Designing a minibinder against an archaeal 2Fe-2S ferredoxin

The site on this archaeal 2Fe-2S ferredoxin posed a problem of mixed chemistry. Aromatic and aliphatic side chains lay among lysines, arginines and exposed strand edges, so a binder had to cover nonpolar surface while leaving charged groups and backbone amides with partners or access to water. All structures and binding effects described here came from computation, with none measured.

Target sequence: MAGDGTTVTDPKGRPQPGYERHVFICGHERPPDAARPCCAGRDSLAVLKQMKATAREAGLTGVRVQKSGCLDFCENGISCVVYPEGVWYRIADPERDVPEIIERHLRHGEVVERCLMKF

Starting binder, 87 residues: GYRVRFRVEIEFTEPGGSEPVRRDVFDEEFWFDDDDDDDPDDVAMSYVLFKAEFLSRRLGLKALARLYDADGDFVLEVRLDRPFELQ

Here is the predicted structure of the unmutated complex.
Amino acid sequence: MAGDGTTVTDPKGRPQPGYERHVFICGHERPPDAARPCCAGRDSLAVLKQMKATAREAGLTGVRVQKSGCLDFCENGISCVVYPEGVWYRIADPERDVPEIIERHLRHGEVVERCLMKF
Amino acid sequence: GYRVRFRVEIEFTEPGGSEPVRRDVFDEEFWFDDDDDDDPDDVAMSYVLFKAEFLSRRLGLKALARLYDADGDFVLEVRLDRPFELQ
């Protein structure tokens, strides 16, 4: 999504999505012989699917959840970033963390401090 | 499922500068379930925006990113006139 000072030039003039919040979840898959594992080895695609379903069931029509490739912060869980705020979460316990992020952050705009990623 | 391939090329320039100081290339291949409701074109466009913004902010640099499809054809470009800042 375009921000301040961002220009998108698309010769086909494709419309940009009008989402209130955009969630990116690390979903990069590496070949089986890759030297460094990424979030795919932590079942990140299952978490992506869970979060999409949970947001849909919660009726959140202004939220997009998508994969983002490797985000390089996979050591203690699955990386998740929420825009426009730029808030980074570590999802260590999806059964607990995903519903809380959906209801507190995506519905009510409240940062879930418990899940914040420590850099 | 199916796979969608695309390439993103990003040039980074210092604030106030005109010549690139860094160039990154990302050859991506994303896997989609057959029941995935994402439009692969939307995913690629969002990816290039996100990648440019994320790296621009982390590096403190302006960015010019170009998206190419699996055939190597130019799709669109994203220009950040200043290092990306959160609102």
């Amino acid at each position: 999504m375009a921000g301040d000072g961002t220009t998108v030039t698309d010769p086909k003039g494709r419309p940009q999505p009008g989402y209130e919040r955009h969630v990116f979840i690390c979903g990069h898959e590496r070949p089986p012989d890759a030297a460094r594992p990424c979030c795919a080895g932590r079942d990140s695609l299952a978490v992506l699917k869970q979060m999409k379903a949970t947001a849909r069931e919660a009726g959140l029509t202004g939220v997009r959840v998508q994969k983002s490739g490797c985000l390089d912060f996979c050591e203690n869980g699955i990386s998740c970033v929420v825009y426009p705020e730029g808030v980074w979460y570590r999802i260590a316990d999806p059964e607990r963390d995903v519903p809380e992020i959906i209801e507190r952050h995506l519905r009510h705009g409240e940062v879930v401090e418990r899940c914040l990623m420590k850099f | 499922g199916y796979r969608v391939r695309f390439r993103v090329e990003i040039e980074f320039t210092e604030p106030g500068g005109s010549e690139p100081v860094r160039r990154d290339v990302f050859d991506e291949e994303f896997w989609f379930d057959d029941d995935d409701d994402d439009d692969p074109d939307d995913v690629a466009m969002s990816y290039v925006l996100f990648k440019a913004e994320f790296l621009s902010r982390r590096l403190g640099l302006k960015a010019l990113a170009r998206l190419y499809d699996a055939d190597g054809d130019f799709v669109l470009e994203v220009r950040l006139d200043r290092p990306f800042e959160l609102q």

The starting binder was the first template, meaning the best design so far, from which each variant was made. Its first helix lay against target Phe24 and Tyr83, an acidic loop faced target Lys52 and Arg64, and its fourth strand paired with target Thr7 and Thr9.

Trial 1 combined Leu49Phe, Glu53Arg and Phe74Trp and gave a poorer predicted binder. Binder position 49 moved from target Met1 to Thr6 and Val8, Arg53 formed a salt bridge with target Asp4, and Trp74 kept the contact with target Pro11. These plausible contacts did not explain the decline.

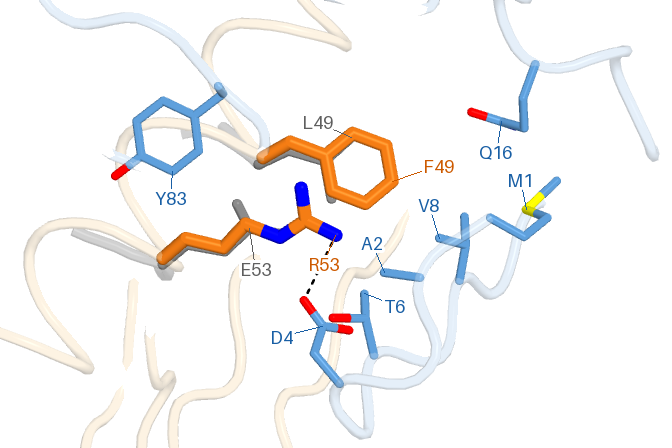
Leu49Phe and Glu53Arg near target Met1, Asp4, Thr6 and Val8, with old side chains gray, new ones orange and target residues blue. The close-ups each come from a single predicted structure, whose polar contacts are dashed; the text counts only contacts that most of the models share.

In trial 2, Arg3Pro, Phe30Tyr and Asp36Ser were predicted to diminish binding. Binder Ser36 lost the salt bridge to target Lys52, Tyr30 shifted from target Ser68 and Gly69 toward Gln66, and binder Trp31 lost its hydrogen bond to target Lys67. Proline, which lacks an amide hydrogen, may also have disturbed the binder's first strand.

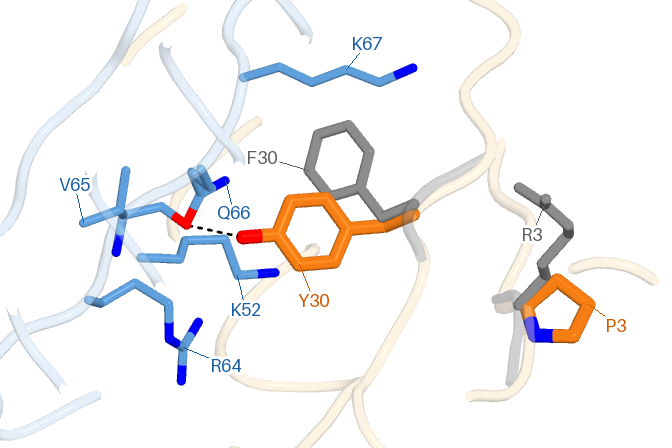
Phe30Tyr and Arg3Pro near target Gln66 and Lys67, with the old binder laid onto the new pose.

Trial 3, with Asp38Glu, Leu49Tyr and Arg79Tyr, underperformed in silico. The longer Glu38 reached target Gln66 and Lys67 and kept the salt bridge to Lys52, but lost the one to Arg64. Tyr49 met target Thr6 and Tyr83, while Tyr79 preserved the backbone pairing. No single cause stood out.

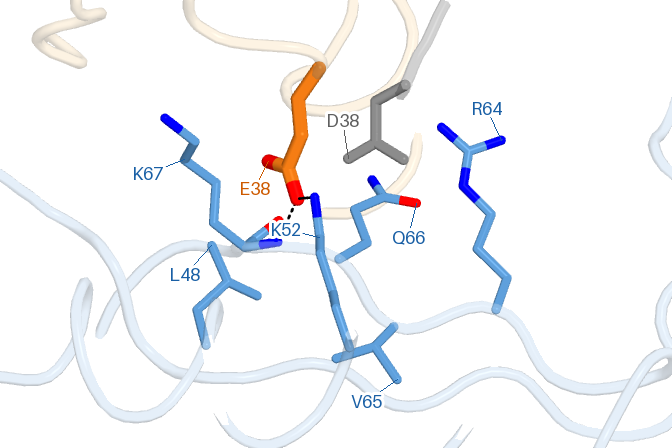
Asp38Glu beside target Lys52, Arg64, Gln66 and Lys67.

Arg3Leu, Phe54Ala and Asp81Ser made trial 4 a poorer predicted binder. Ala54 touched target Phe73 in place of Trp88, and the acidic loop lost salt bridges to target Lys52 and Arg56. Those losses may have outweighed a new hydrogen bond from Ser81 to target Gly5.

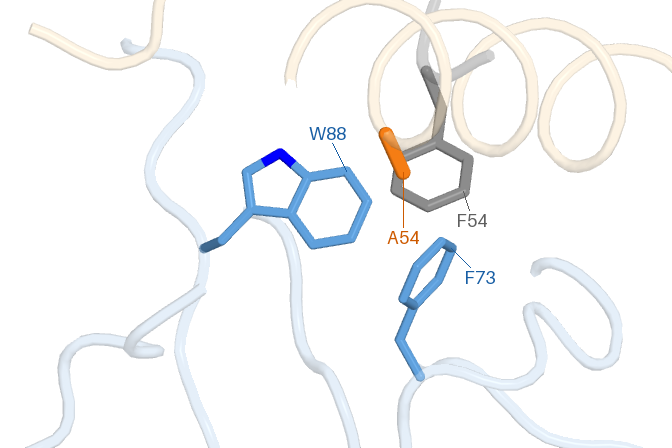
Phe54Ala with target Phe73 and Trp88.

Trial 5 introduced Ser46Asp, Phe50Tyr and Val78Tyr, which were predicted to diminish binding sharply. No reliable pose emerged. In the template, binder Ser46 and Phe50 both lay against target Phe24, so adding a charge and a hydroxyl there may have been costly. Val78 hardly met the target and might have mattered more to the binder's fold.

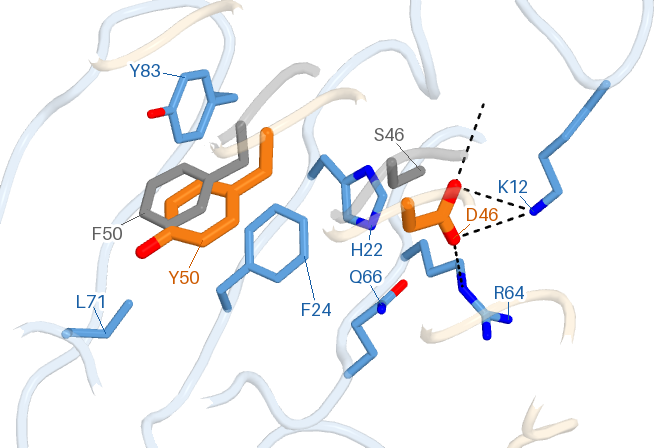
Phe50Tyr and Ser46Asp with target Phe24, Gln66, Leu71 and Tyr83.

With Glu28Leu, Tyr47Val and Val78Gln, trial 6 was a far poorer predicted binder. Its placement was too uncertain to read contacts from. Possible causes were the removal of the ring that had rested on target Ser68 and the polar replacement for Val78.

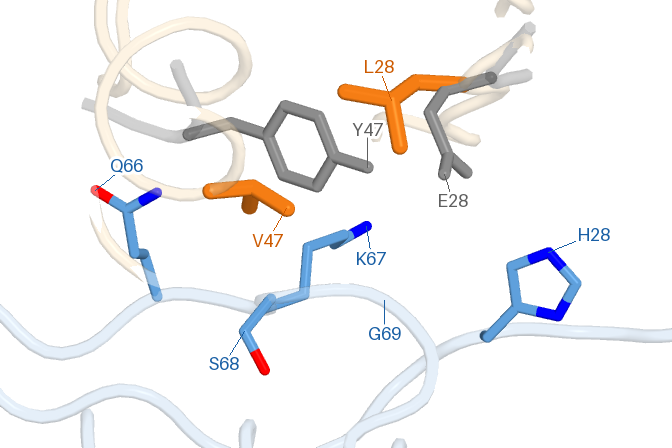
Tyr47Val and Glu28Leu near target His28 and Ser68, with the variant laid onto the earlier pose.

Met45Val, Phe50Met and Phe74Ser left predicted binding essentially unchanged in trial 7, and the template was kept. Met50 retained the phenylalanine's contacts with target Phe24, Leu71, Val81 and Tyr83, suggesting that a flexible hydrophobic chain could stand in for the ring. Position 45 still only grazed the target, and Ser74 nearly let go of target Pro11.

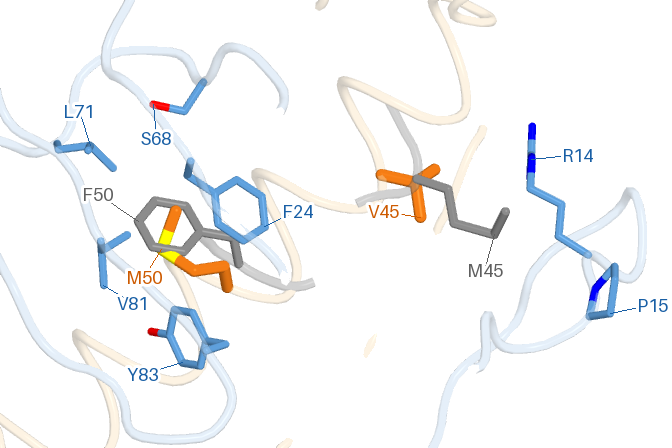
Phe50Met and Met45Val with target Arg14, Pro15, Phe24, Leu71 and Tyr83.

Trial 8 carried Phe50Tyr, Leu76Tyr and Arg82Leu and underperformed in silico. Tyr50 gained target His22 but left Ser68, Leu71 and Val81, as though its hydroxyl suited that largely nonpolar patch badly. Tyr76 moved from target Asp10 to Val8, and binder Trp31 lost its backbone hydrogen bond, so the cost could have been shared.

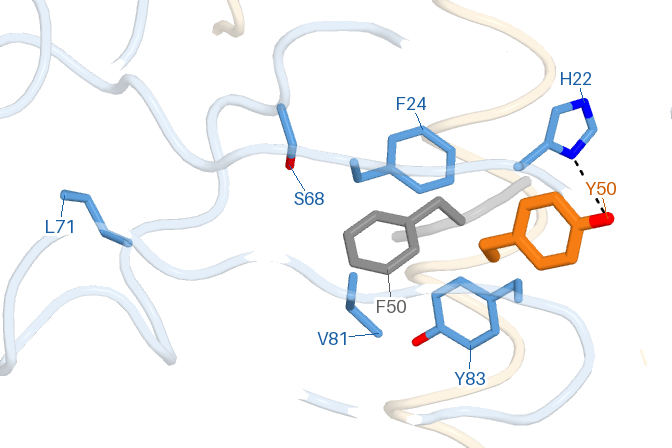
Phe50Tyr among target His22, Phe24, Leu71, Val81 and Tyr83.

In trial 9, Asp37Pro, Phe54Glu and Asp81Ser made no appreciable difference in silico and were not adopted. Glu54 stayed against target Trp88 and added a hydrogen bond to Tyr83, while Ser81 added one to target Gly5. These gains may have offset the salt bridges to target Lys52 and Arg56 that Pro37 could not make.

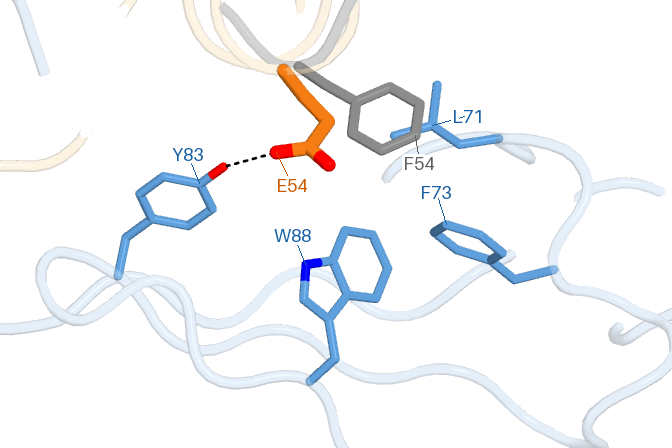
Phe54Glu beside target Tyr83 and Trp88.

Trial 10 brought together Asp38Val, Met45Phe and Glu53Arg, and the result was a far better predicted binder. Where Met45 had only brushed target Pro15, Phe45 lay against Val8, Arg14, Gln16 and Pro17, a good chemical match for a flat hydrophobic ring. Arg53 replaced a negative charge with a positive one, pairing with target Asp4 and hydrogen bonding to Thr6. Val38 gave up both of the aspartate's salt bridges.

The pose also shifted, bringing binder Phe30 onto target Phe24 and pairing the backbone of binder Glu29 with target Gly69. Arg53 had appeared in trial 1 without a net gain, so the credit belonged to the combination. This design became the template.

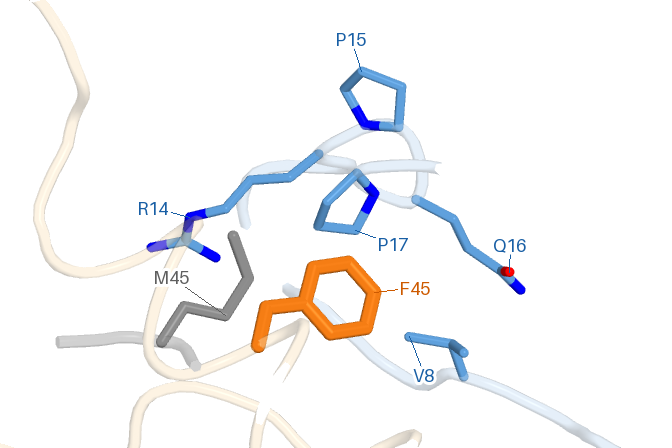
Met45Phe with target Val8, Arg14, Pro15, Gln16 and Pro17.

Asp36Lys, Lys51Glu and Leu80Phe, in trial 11, were predicted to diminish binding severely. No dependable complex was obtained. Binder Asp36 had paired with target Arg64, which a lysine would be expected to repel. The changes also altered Lys51, hydrogen bonded to target Tyr83, and Leu80, which had rested on target Thr6.

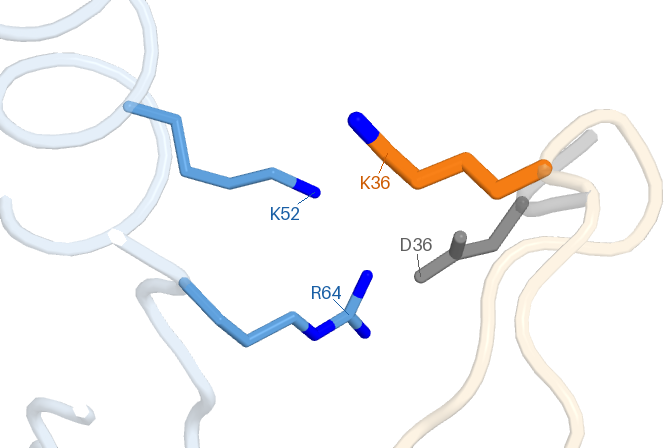
Asp36Lys near target Lys52 and Arg64, with the variant laid onto the earlier pose.

Trial 12, with Phe32Asn, Val38His and Leu49Asn, underperformed badly in silico. Asn32 traded packing on target Gln66 for a hydrogen bond to Arg64, His38 met target Tyr19, and Asn49 left target Gln16 and made only glancing contacts. The pose moved, undoing the contacts with target Phe24 and Gly69 gained in trial 10. Making three hydrophobic positions polar probably loosened the fit.

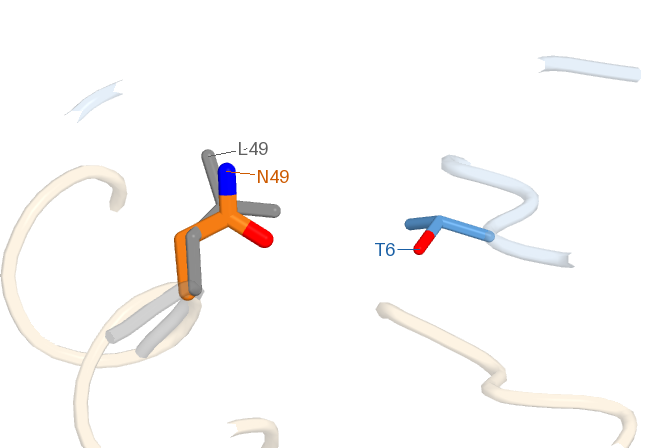
Leu49Asn near target Thr6, with the old binder laid onto the new pose.

Trial 13 combined Leu49Phe, Phe54Glu and Asp81Ser and gave a better predicted binder. Phe49 left target Gln16 for Thr6, Val8 and Pro17, sharing the last two with binder Phe45. Glu54 kept most of the old packing and accepted hydrogen bonds from target Tyr83 and Trp88, while Ser81 added its bond to the backbone of target Gly5. Each change had appeared earlier without a net gain, so their value seemed to depend on the accompanying residues or the shifted pose. All three entered the template.

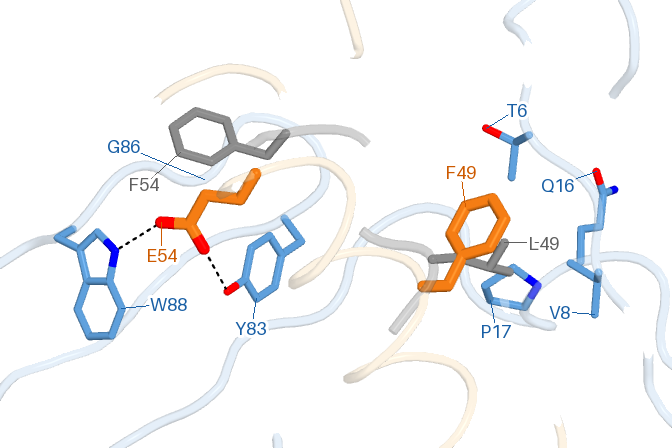
Phe54Glu and Leu49Phe with target Thr6, Val8, Pro17, Tyr83 and Trp88.

With Asp42Glu, Phe50Thr and Val78Thr, trial 14 was a much poorer predicted binder. Its pose could not be trusted. Binder Phe50 had sat among target Pro17, His22, Tyr83 and Pro84, a space threonine was probably too small to fill, and Asp42 had paired with target Arg14. Every variant altering Val78 had lacked a reliable pose, though none altered it alone.

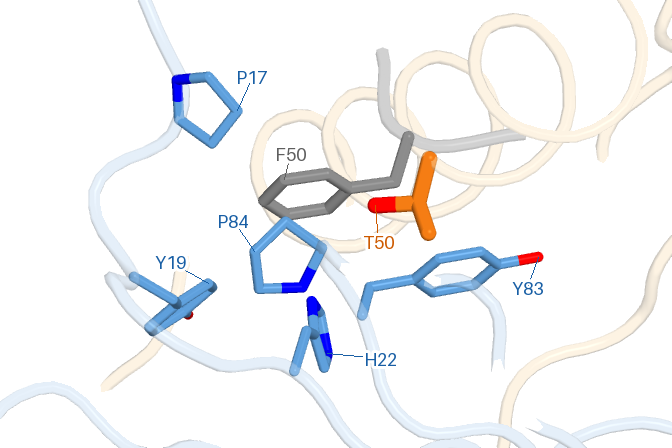
Phe50Thr near target Pro17, His22, Tyr83 and Pro84, with the variant laid onto the earlier pose.

In trial 15, Trp31Phe, Glu54Phe and Ser81Glu underperformed in silico. Phe31 kept the backbone hydrogen bonds but no longer reached target Leu45 and Leu48, as the larger indole had. Phe54 lost the hydrogen bonds to target Tyr83 and Trp88, and Glu81 lost the extra one to target Gly5. Any of these could have contributed.

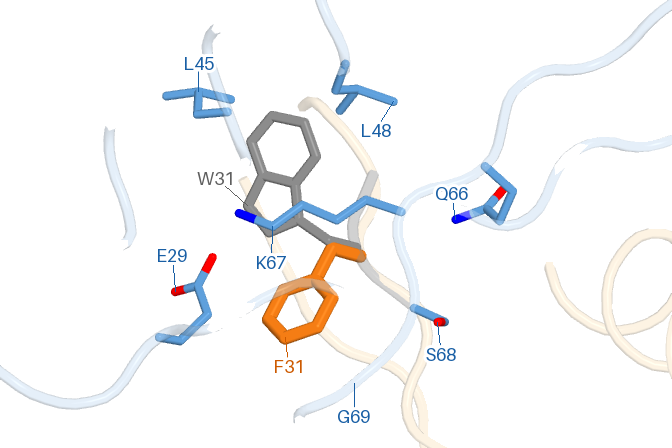
Trp31Phe with target Leu45, Leu48, Gln66, Lys67 and Ser68.

Phe30Val, Glu54Gln and Leu86Asn were predicted to diminish binding greatly in trial 16. No credible pose remained. Valine probably could not span target Phe24, Gln66 and Ser68 as Phe30 had, and glutamine would be a weaker hydrogen bond acceptor than glutamate. Binder Leu86 had made little contact to lose.

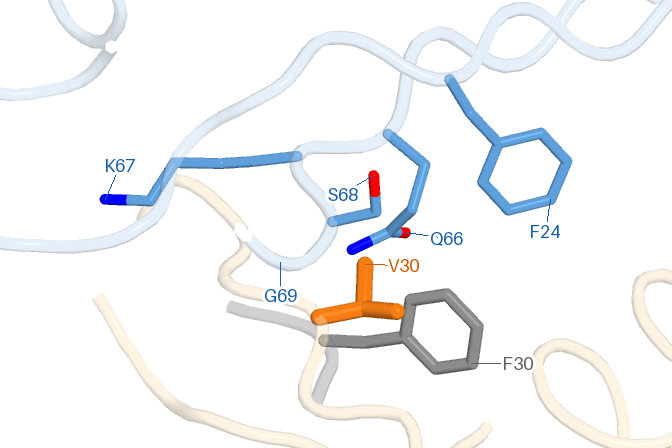
Phe30Val near target Phe24, Gln66 and Ser68, with the variant laid onto the earlier pose.

The best design overall came from trial 13. It carried Asp38Val, Met45Phe, Leu49Phe, Glu53Arg, Phe54Glu and Asp81Ser, and was a far better predicted binder than the start, with a confidently modelled interface.

Final binder: GYRVRFRVEIEFTEPGGSEPVRRDVFDEEFWFDDDDDVDPDDVAFSYVFFKARELSRRLGLKALARLYDADGDFVLEVRLSRPFELQ

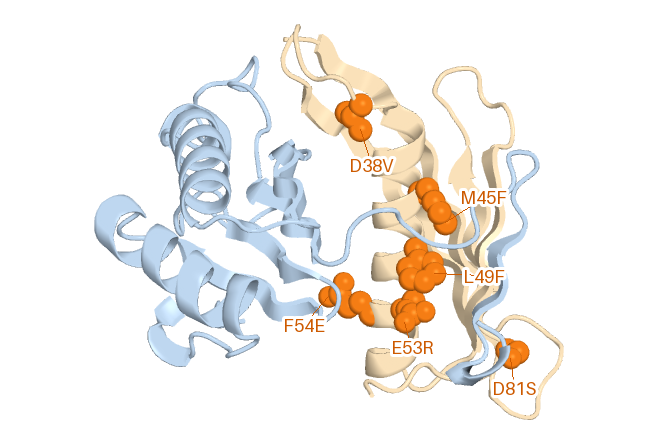
The final complex, with the target pale blue, the binder pale orange and side chains that differ from the start as orange spheres.

The predictions favored a helix with large hydrophobic side chains at its center: binder Phe45 and Phe49 over target Val8 and Pro17, and Phe50 against target His22 and Tyr83. Backbone pairing flanked it on both sides. Binder residues 77, 79 and 81 followed target Thr9, Thr7 and Gly5, while residues 29 and 31 met target Gly69 and Lys67, with Phe30 covering target Phe24 and Trp31 reaching target Leu45 and Leu48.

Around this core, the predictions favored matched polar groups: Arg53 for target Asp4, Glu54 for target Tyr83 and Trp88, Ser81 for target Gly5, and aspartates at binder positions 33, 36, 41 and 42 for target Lys52, Arg64, Lys12 and Arg14. They disfavored designs with smaller side chains at binder positions 30 and 31, polar ones at 32, 49 or 50, a positive charge at 36, or a replacement for Val78. Because every trial changed several residues, these preferences were inferred from combinations.